The site on this target, an HTH MarR-type domain-containing protein from Actinomycetes, poses an awkward chemical problem: it offers few large nonpolar side chains to grip. A binder must cover a helical patch of proline, valine and alanine while accommodating nearby hydroxyl, amide and carboxylate groups, which are costly to take out of water without a new partner.

Target sequence: MPGRTPEGDALTDLVLPLFEVAAELESAAMSITDGTSLSPAMWKVLGLVIDEPLTVAEISRRLGNARQSVQRLANVAVETGAAQWQSNPAHKRSPLLALTPVGKANLAELRPRQHRWANAVGGKMGEEELQCLSSHIERLLSTLRDVSINRAQLTVAE

Starting minibinder, 82 residues: SELKEIIEVLKQAKASGNKNMAYSVVSALEYLIVEKNKDDGDDDDDAAKAMKQLRKKYVRAVENGEDVGEILGEIIDLAESV

Predicted starting complex, target first:
Amino acid sequence: MPGRTPEGDALTDLVLPLFEVAAELESAAMSITDGTSLSPAMWKVLGLVIDEPLTVAEISRRLGNARQSVQRLANVAVETGAAQWQSNPAHKRSPLLALTPVGKANLAELRPRQHRWANAVGGKMGEEELQCLSSHIERLLSTLRDVSINRAQLTVAE
Amino acid sequence: SELKEIIEVLKQAKASGNKNMAYSVVSALEYLIVEKNKDDGDDDDDAAKAMKQLRKKYVRAVENGEDVGEILGEIIDLAESV
């Protein structure tokens, strides 16, 4: 059996650091939301519906989260008054989650905190470096998704 | 106005004992009262300071499992005075 290629080694070396970055981003989100009515998970859900109402399925796809988890968060958002269900003329069994004035204010409270955090980290790394990293992350995500789709298709055929 | 609408939501949450809604709405009221004082640019930031203190009391009472009815009433009264 052939060993890992240099390219495979390089990808493997990225795995743990990427998980560590995700953990640090979650820790930052916990700090930013501390003492507010929003959890980091709720912040992500409500943030997606700032500009337009979305279905649970649409939110789930954008976050990459299981639909059951998003449904639970959406129900809590409605129960707490931060969001409300709207009818969906395009699909009557898939209501739209929309912000209320309470939800808009809850998100607006987080904005200066997020800006301070983003400016602090961004200032240490610099705009150009972060834009370059973002492009590489986007390509990595795209490549990972393409490989996953192709493996599933080949497995079914076999 | 948004402030008046949100005050009514808090009154409803208080009356029904909906603690999760009350928590969310108190956060919204503090934010809006602070933003109103910034826009006015005068020494009415006493209301903002008072609201920040009441929210701190409210959060501590929630964390300690204490009754919050009186604190919510004070928050409503302050918000209505703004």

At the start, binder helix 1 lies against target Pro101 and Val102. Helix 2 meets the target from Ser37 and Thr80 across to the stretch between Val102 and Glu109, and helix 3 supplies a salt bridge to that glutamate. All structures and binding changes here are computed by a model that judges predicted interfaces, and none is measured. Substitutions always refer to the binder, and each design is built from, and compared with, the best design so far.

## Design 1: position 24

The substitution p.Ser24Asn replaces a helix 2 serine that hydrogen-bonds to target Asn106 through both side chain and backbone. The modelled interaction gets stronger, and the change is kept. Asn24 preserves those bonds, adds others to target Ser37 and the backbone of Thr80, and rests against Thr80, although binder Arg55 loses a bond to the backbone of target Gly35. The longer amide, both donor and acceptor, probably links polar groups that serine cannot span.

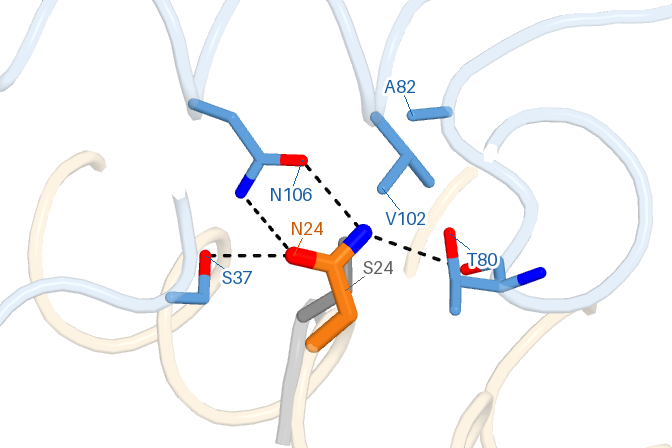
The substitution p.Ser24Asn, old side chain gray and new orange, with target residues including Ser37, Thr80 and Asn106 in blue. Here and below, any dashes link polar atoms that lie close in one sampled model; the text counts only contacts that most of the models share.

## Design 2: positions 2 and 23

Here p.Glu2Asp shortens a helix 1 residue touching target Pro101, and p.Tyr23Trp enlarges a helix 2 ring lying on target Ser37. The pair is predicted to be harmless but brings no gain, so it is not adopted. Asp2 still meets the proline, while Trp23 only grazes the serine.

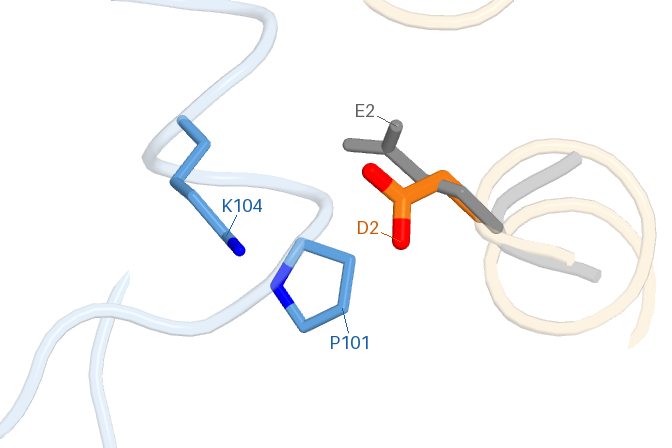
The substitution p.Glu2Asp beside target Pro101 and Lys104.

## Design 3: positions 24, 48 and 51

With p.Asn24Ala, the amide bonded to target Ser37, Thr80 and Asn106 becomes a methyl group. It comes with p.Ala48Glu and p.Met51Phe, at helix 3 positions without steady target contact. The design is far inferior by the score and is discarded. The model cannot place the binder reliably. Losing the amide is a plausible cause, though the other substitutions might disturb the fold.

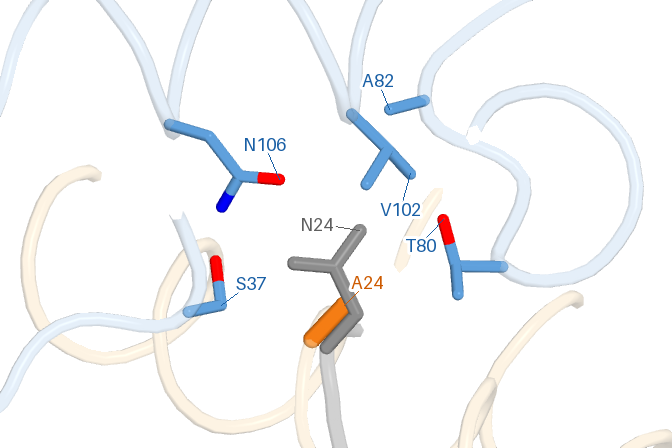
The substitution p.Asn24Ala near target Ser37, Thr80 and Asn106.

## Design 4: positions 24 and 41

The same hydrogen-bonding amide is replaced again, p.Asn24Ala, now alongside p.Gly41Asp at a loop position with no lasting target contact. The modelled interaction gets much weaker, and neither change is kept. Again no dependable complex emerges. The shared substitution points to Asn24 as important, although it is never tested alone.

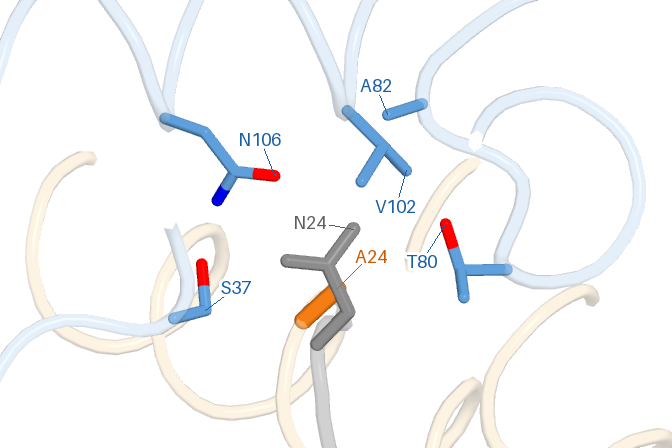
The substitution p.Asn24Ala among target Ser37, Thr80, Ala82, Val102 and Asn106.

## Design 5: positions 9 and 31

In helix 1, p.Val9Ile enlarges a residue touching target Val102. In helix 2, p.Tyr31Leu replaces a ring lying over target Ala108 and Glu109. Together they are predicted to be very harmful and are dropped. The binding geometry becomes uncertain, so contacts cannot assign blame. Isoleucine may fit poorly, or leucine may cover the target helix less well than a flat ring.

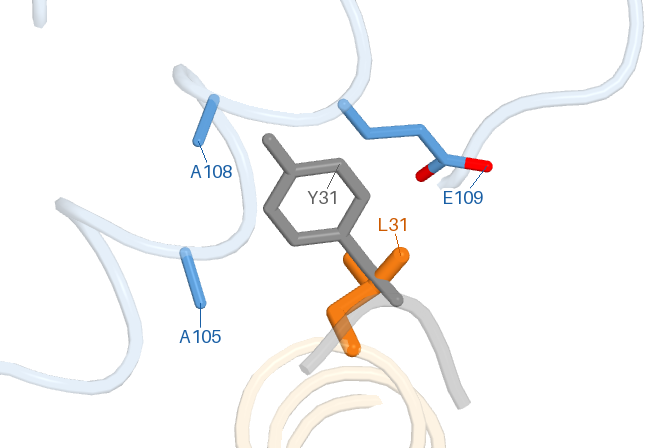
The substitution p.Tyr31Leu with target Ala105, Ala108 and Glu109.

## Design 6: positions 16, 20 and 63

This design combines p.Ser16Thr, p.Asn20Leu and p.Glu63Lys. Asn20, early in helix 2, brushes target Thr80, while the other two have no steady target contact. The result is superior by the score, and all three carry forward. Leu20 now packs against target Glu79, whereas Thr16 and Lys63 stay out of contact. Added nonpolar packing at the rim is the likeliest explanation, but the leucine's share is not isolated.

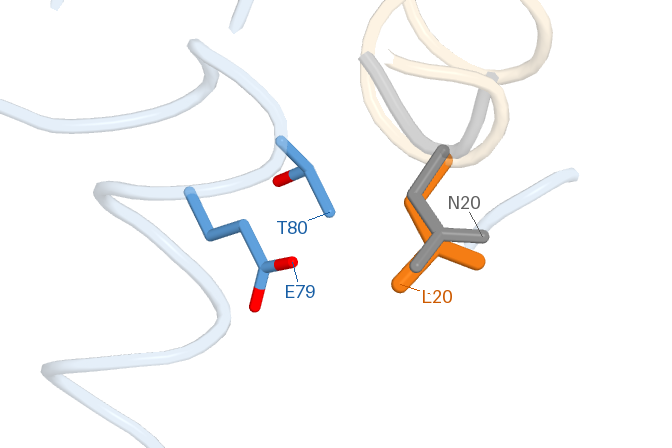
The substitution p.Asn20Leu beside target Glu79 and Thr80.

## Design 7: positions 18, 23 and 32

The substitution p.Asn18Tyr alters a loop residue that skims target Glu79, while p.Tyr23Gln and p.Leu32Met alter helix 2 residues resting on target Ser37 and Ala105, respectively. By the score this design is far inferior, and it is set aside. No trustworthy arrangement is predicted. Removing the ring at position 23 may matter, but any of the three could contribute.

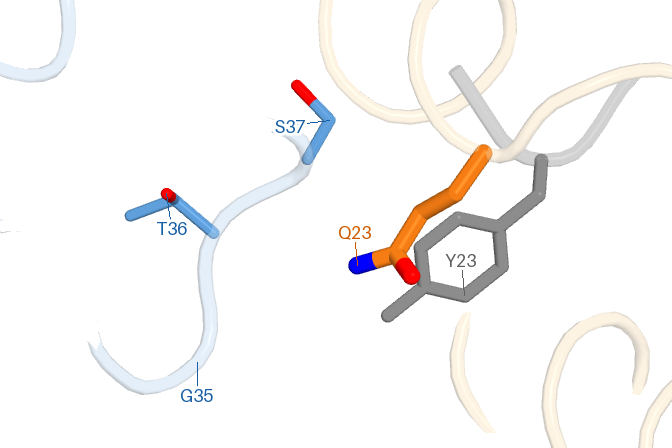
The substitution p.Tyr23Gln with target Gly35, Thr36 and Ser37.

## Design 8: positions 23 and 25

The ring on target Ser37 is enlarged again, p.Tyr23Trp, this time with p.Val25Ala, which trims a contact with target Val102. The pair is predicted to be helpful, giving a new best design so far.

Trp23 covers target Thr36 as well as Ser37, and Ala25 scarcely reaches Val102. Binder Ala28 settles onto that valine, and Tyr31 takes over from Leu32 on target Ala105. The Asn24 side chain exchanges its bond to target Asn106 for one to Thr80, losing its packing there. Since tryptophan brings no gain in design 2, its value may depend on its neighbours; perhaps the smaller Ala25 lets the helix reseat.

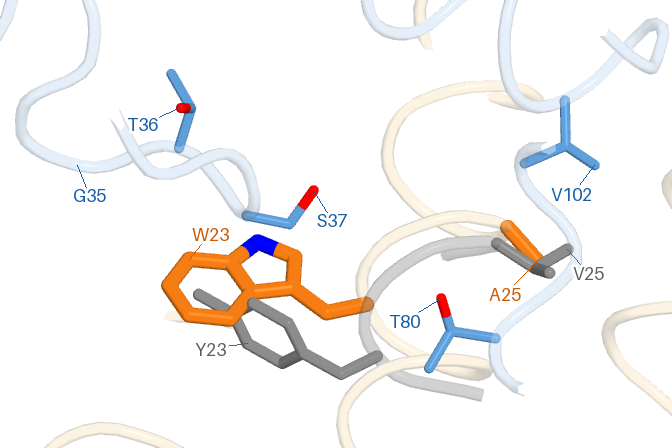
The substitutions p.Tyr23Trp and p.Val25Ala with target Thr36, Ser37, Thr80 and Val102.

## Design 9: position 6

A single substitution, p.Ile6Arg, replaces the helix 1 isoleucine that sits on target Pro101 and Val102. The modelled interaction gets far weaker, so isoleucine stays. The binder has no convincing placement. A long, charged side chain probably suits this nonpolar patch poorly, because burying it costs hydration.

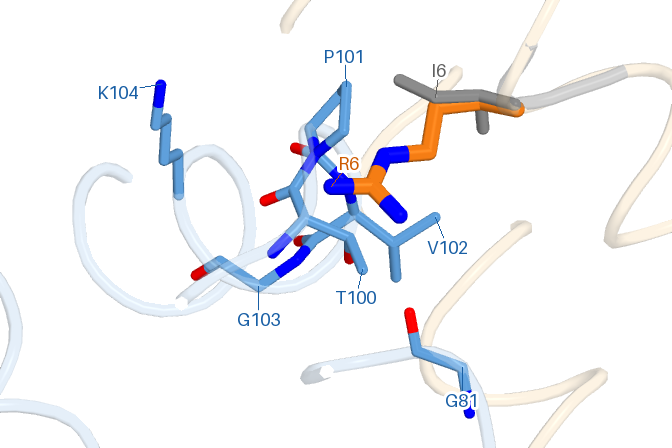
The p.Ile6Arg variant laid onto the earlier design's pose, near target Pro101, Val102 and Lys104.

## Design 10: positions 31 and 55

Here p.Tyr31Glu replaces the ring on target Ala105 and Ala108, and p.Arg55Met replaces the helix 3 partner of target Glu109. The combination is predicted to be very harmful and is rejected. With no reliable complex, the reason must be inferred: the design removes a ring and a salt bridge while bringing negative charge near a target carboxylate.

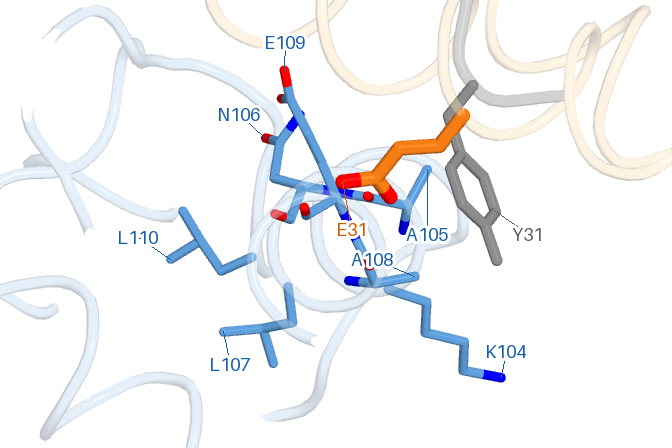
The p.Tyr31Glu variant laid onto the earlier design's pose, near target Ala105, Ala108 and Glu109.

## Design 11: positions 2 and 55

The substitution p.Glu2Asp returns at the contact with target Pro101, joined by p.Arg55Lys at the salt bridge to target Glu109. This design is superior by the score, and both are retained. Asp2 and Lys55 make the same contacts as their predecessors, so the contacts do not explain the gain.

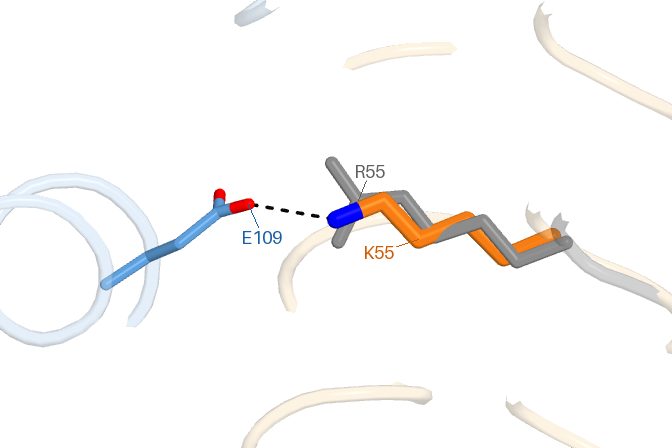
The substitution p.Arg55Lys opposite target Glu109.

## Design 12: positions 9 and 20

With p.Val9Met, the side chain on target Val102 lengthens, and p.Leu20Ile moves the branch point of a residue now resting on target Thr80. The modelled interaction gets much weaker, and neither is kept. Met9 additionally reaches target Gly81 and Ile20 stays on Thr80, but binder Ile6 leaves target Pro101 and Trp23 leaves target Thr36. The new shapes may nudge the binder away from established contacts.

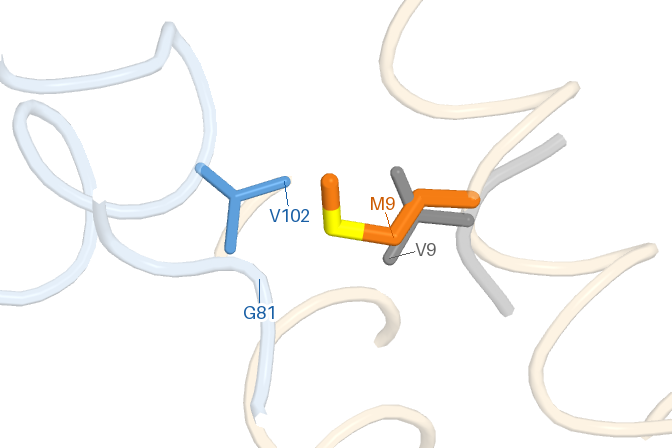
The substitution p.Val9Met with target Gly81 and Val102.

## Design 13: positions 20 and 27

In helix 2, p.Leu20Glu puts a charge on the residue against target Thr80, and p.Ser27Ala removes a hydroxyl from one lightly touching target Ser37, Asn106 and Glu109. The design is far inferior by the score and goes no further. Both positions keep their contacts, but binder Asn24 loses its bond to target Ser37. Repulsion between Glu20 and target Glu79 could contribute, as could a disturbed polar network around Asn24.

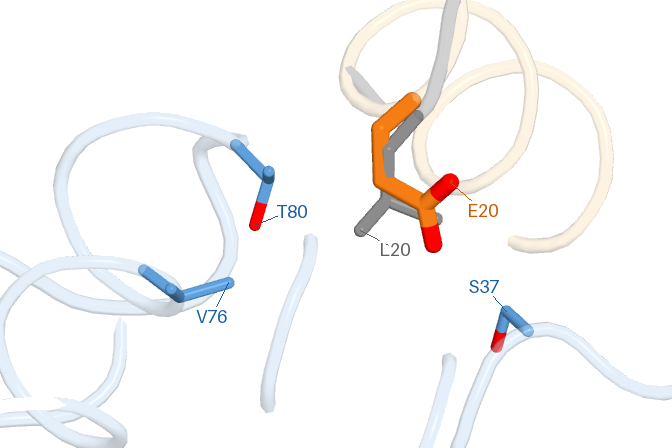
The substitution p.Leu20Glu with target Ser37, Val76 and Thr80.

## Design 14: position 21

The substitution p.Met21Ile exchanges a flexible helix 2 side chain on target Thr80 for a branched one. It is predicted to be very harmful, and methionine remains. Ile21 still touches Thr80, yet binder Asn18 loses its bond to the backbone of target Glu79, Trp23 parts from target Thr36, and the Lys55 salt bridge breaks. Branching close to the backbone may shift the whole binder.

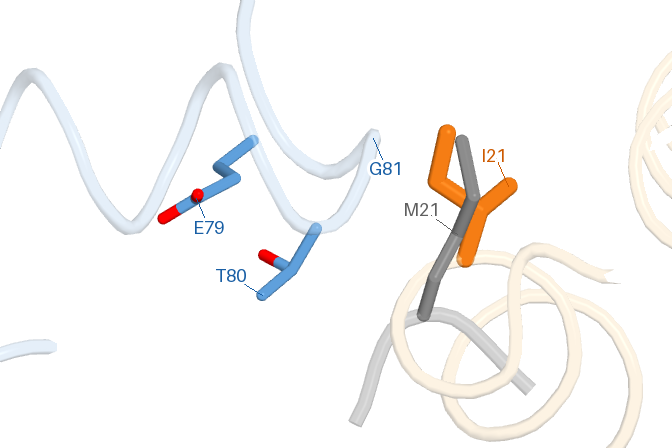
The substitution p.Met21Ile beside target Glu79, Thr80 and Gly81.

## Design 15: position 18

Next, p.Asn18His changes the loop residue that hydrogen-bonds to the backbone of target Glu79. The modelled interaction is essentially unchanged, and the best design so far keeps asparagine. His18 bonds to the glutamate's side chain and packs against that residue, apparently trading one interaction for another of similar worth.

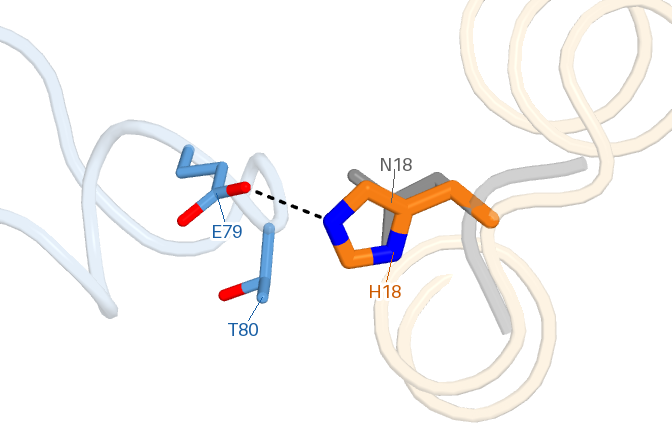
The substitution p.Asn18His with target Glu79 and Thr80.

## Design 16: positions 2 and 23

Here p.Asp2Phe introduces a ring at the contact with target Pro101, while p.Trp23Leu replaces the ring over target Thr36 and Ser37. The result is inferior by the score and is not adopted. Phe2 keeps the proline contact, but Leu23 reaches only Ser37. Reduced coverage of the target loop is a reasonable explanation, although phenylalanine may also play a part.

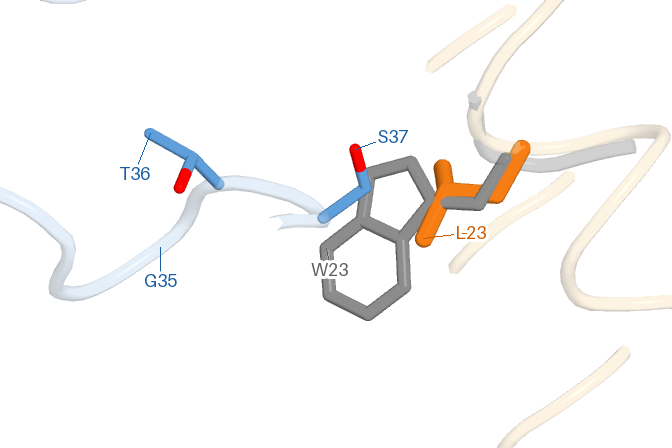
The substitution p.Trp23Leu beside target Gly35, Thr36 and Ser37.

## Design 17: positions 9, 20 and 21

The substitution p.Val9Phe enlarges the residue on target Val102, while p.Leu20Gly and p.Met21Leu alter two residues on target Thr80. The modelled interaction gets weaker, and none is kept. Phe9 adds contacts with target Gly81 and Thr100, Leu21 stays on Thr80, and Gly20 hardly meets it. Binder Asn24 loses its bond to target Ser37. The extra packing seems not to repay these losses, though the three effects cannot be separated.

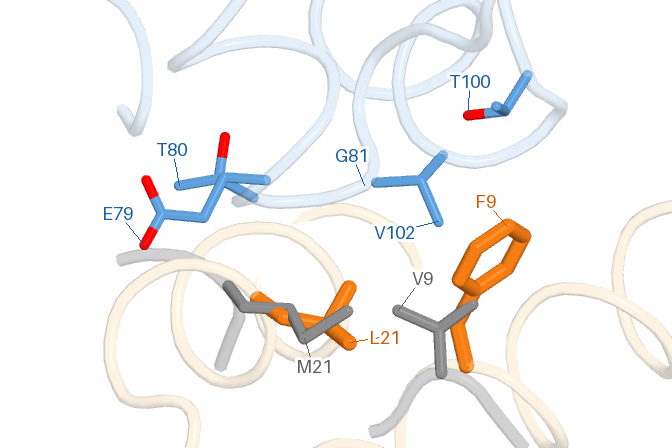
The substitutions p.Val9Phe and p.Met21Leu with target Thr80, Gly81, Thr100 and Val102.

## What the target asks of a binder

The overall best is design 11, which is far superior to the start by the score and has a confidently predicted interface. It carries p.Glu2Asp, p.Ser16Thr, p.Asn20Leu, p.Tyr23Trp, p.Ser24Asn, p.Val25Ala, p.Arg55Lys and p.Glu63Lys.

Final sequence: SDLKEIIEVLKQAKATGNKLMAWNAVSALEYLIVEKNKDDGDDDDDAAKAMKQLKKKYVRAVKNGEDVGEILGEIIDLAESV

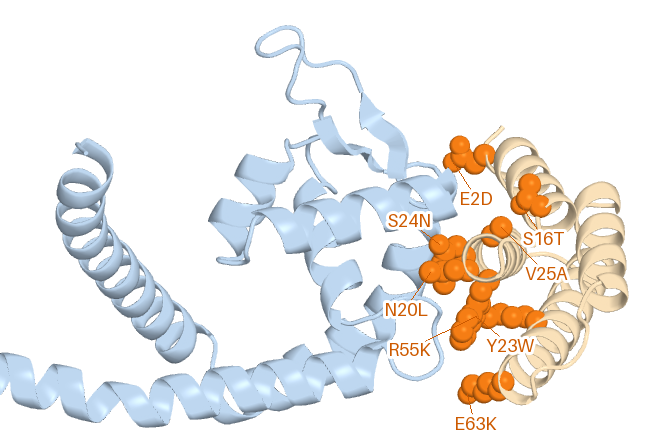
The whole final complex, target pale blue and binder pale orange, with side chains that differ from the start as orange spheres.

The predictions favor a polar centre surrounded by closely fitted packing. At that centre, binder Asn24 bonds to target Ser37 and Thr80 through its amide and to Asn106 through its backbone. Around it they favor nonpolar Leu20 and flexible Met21 on target Thr80, Ile6 on target Pro101 and Val102, and compact Val9 and Ala28 on the same valine. Broad rings appear to suit the flanks: Trp23, accompanied by a small Ala25, over target Thr36 and Ser37, and Tyr31 over target Ala105, Ala108 and Glu109. At the rim, positive Lys55 pairs with target Glu109, and either asparagine or histidine at binder position 18 can bond to target Glu79.

The clearest predicted penalties, each from a single substitution, are for arginine at binder position 6 and isoleucine at 21. Combined substitutions also argue, less directly, against removing the amide at 24, the rings at 23 and 31 or the positive charge at 55, against acids at 20 or 31, and against enlarging position 9. Here the predictions favor side chains that preserve the fit of the whole interface over those that merely add a local contact.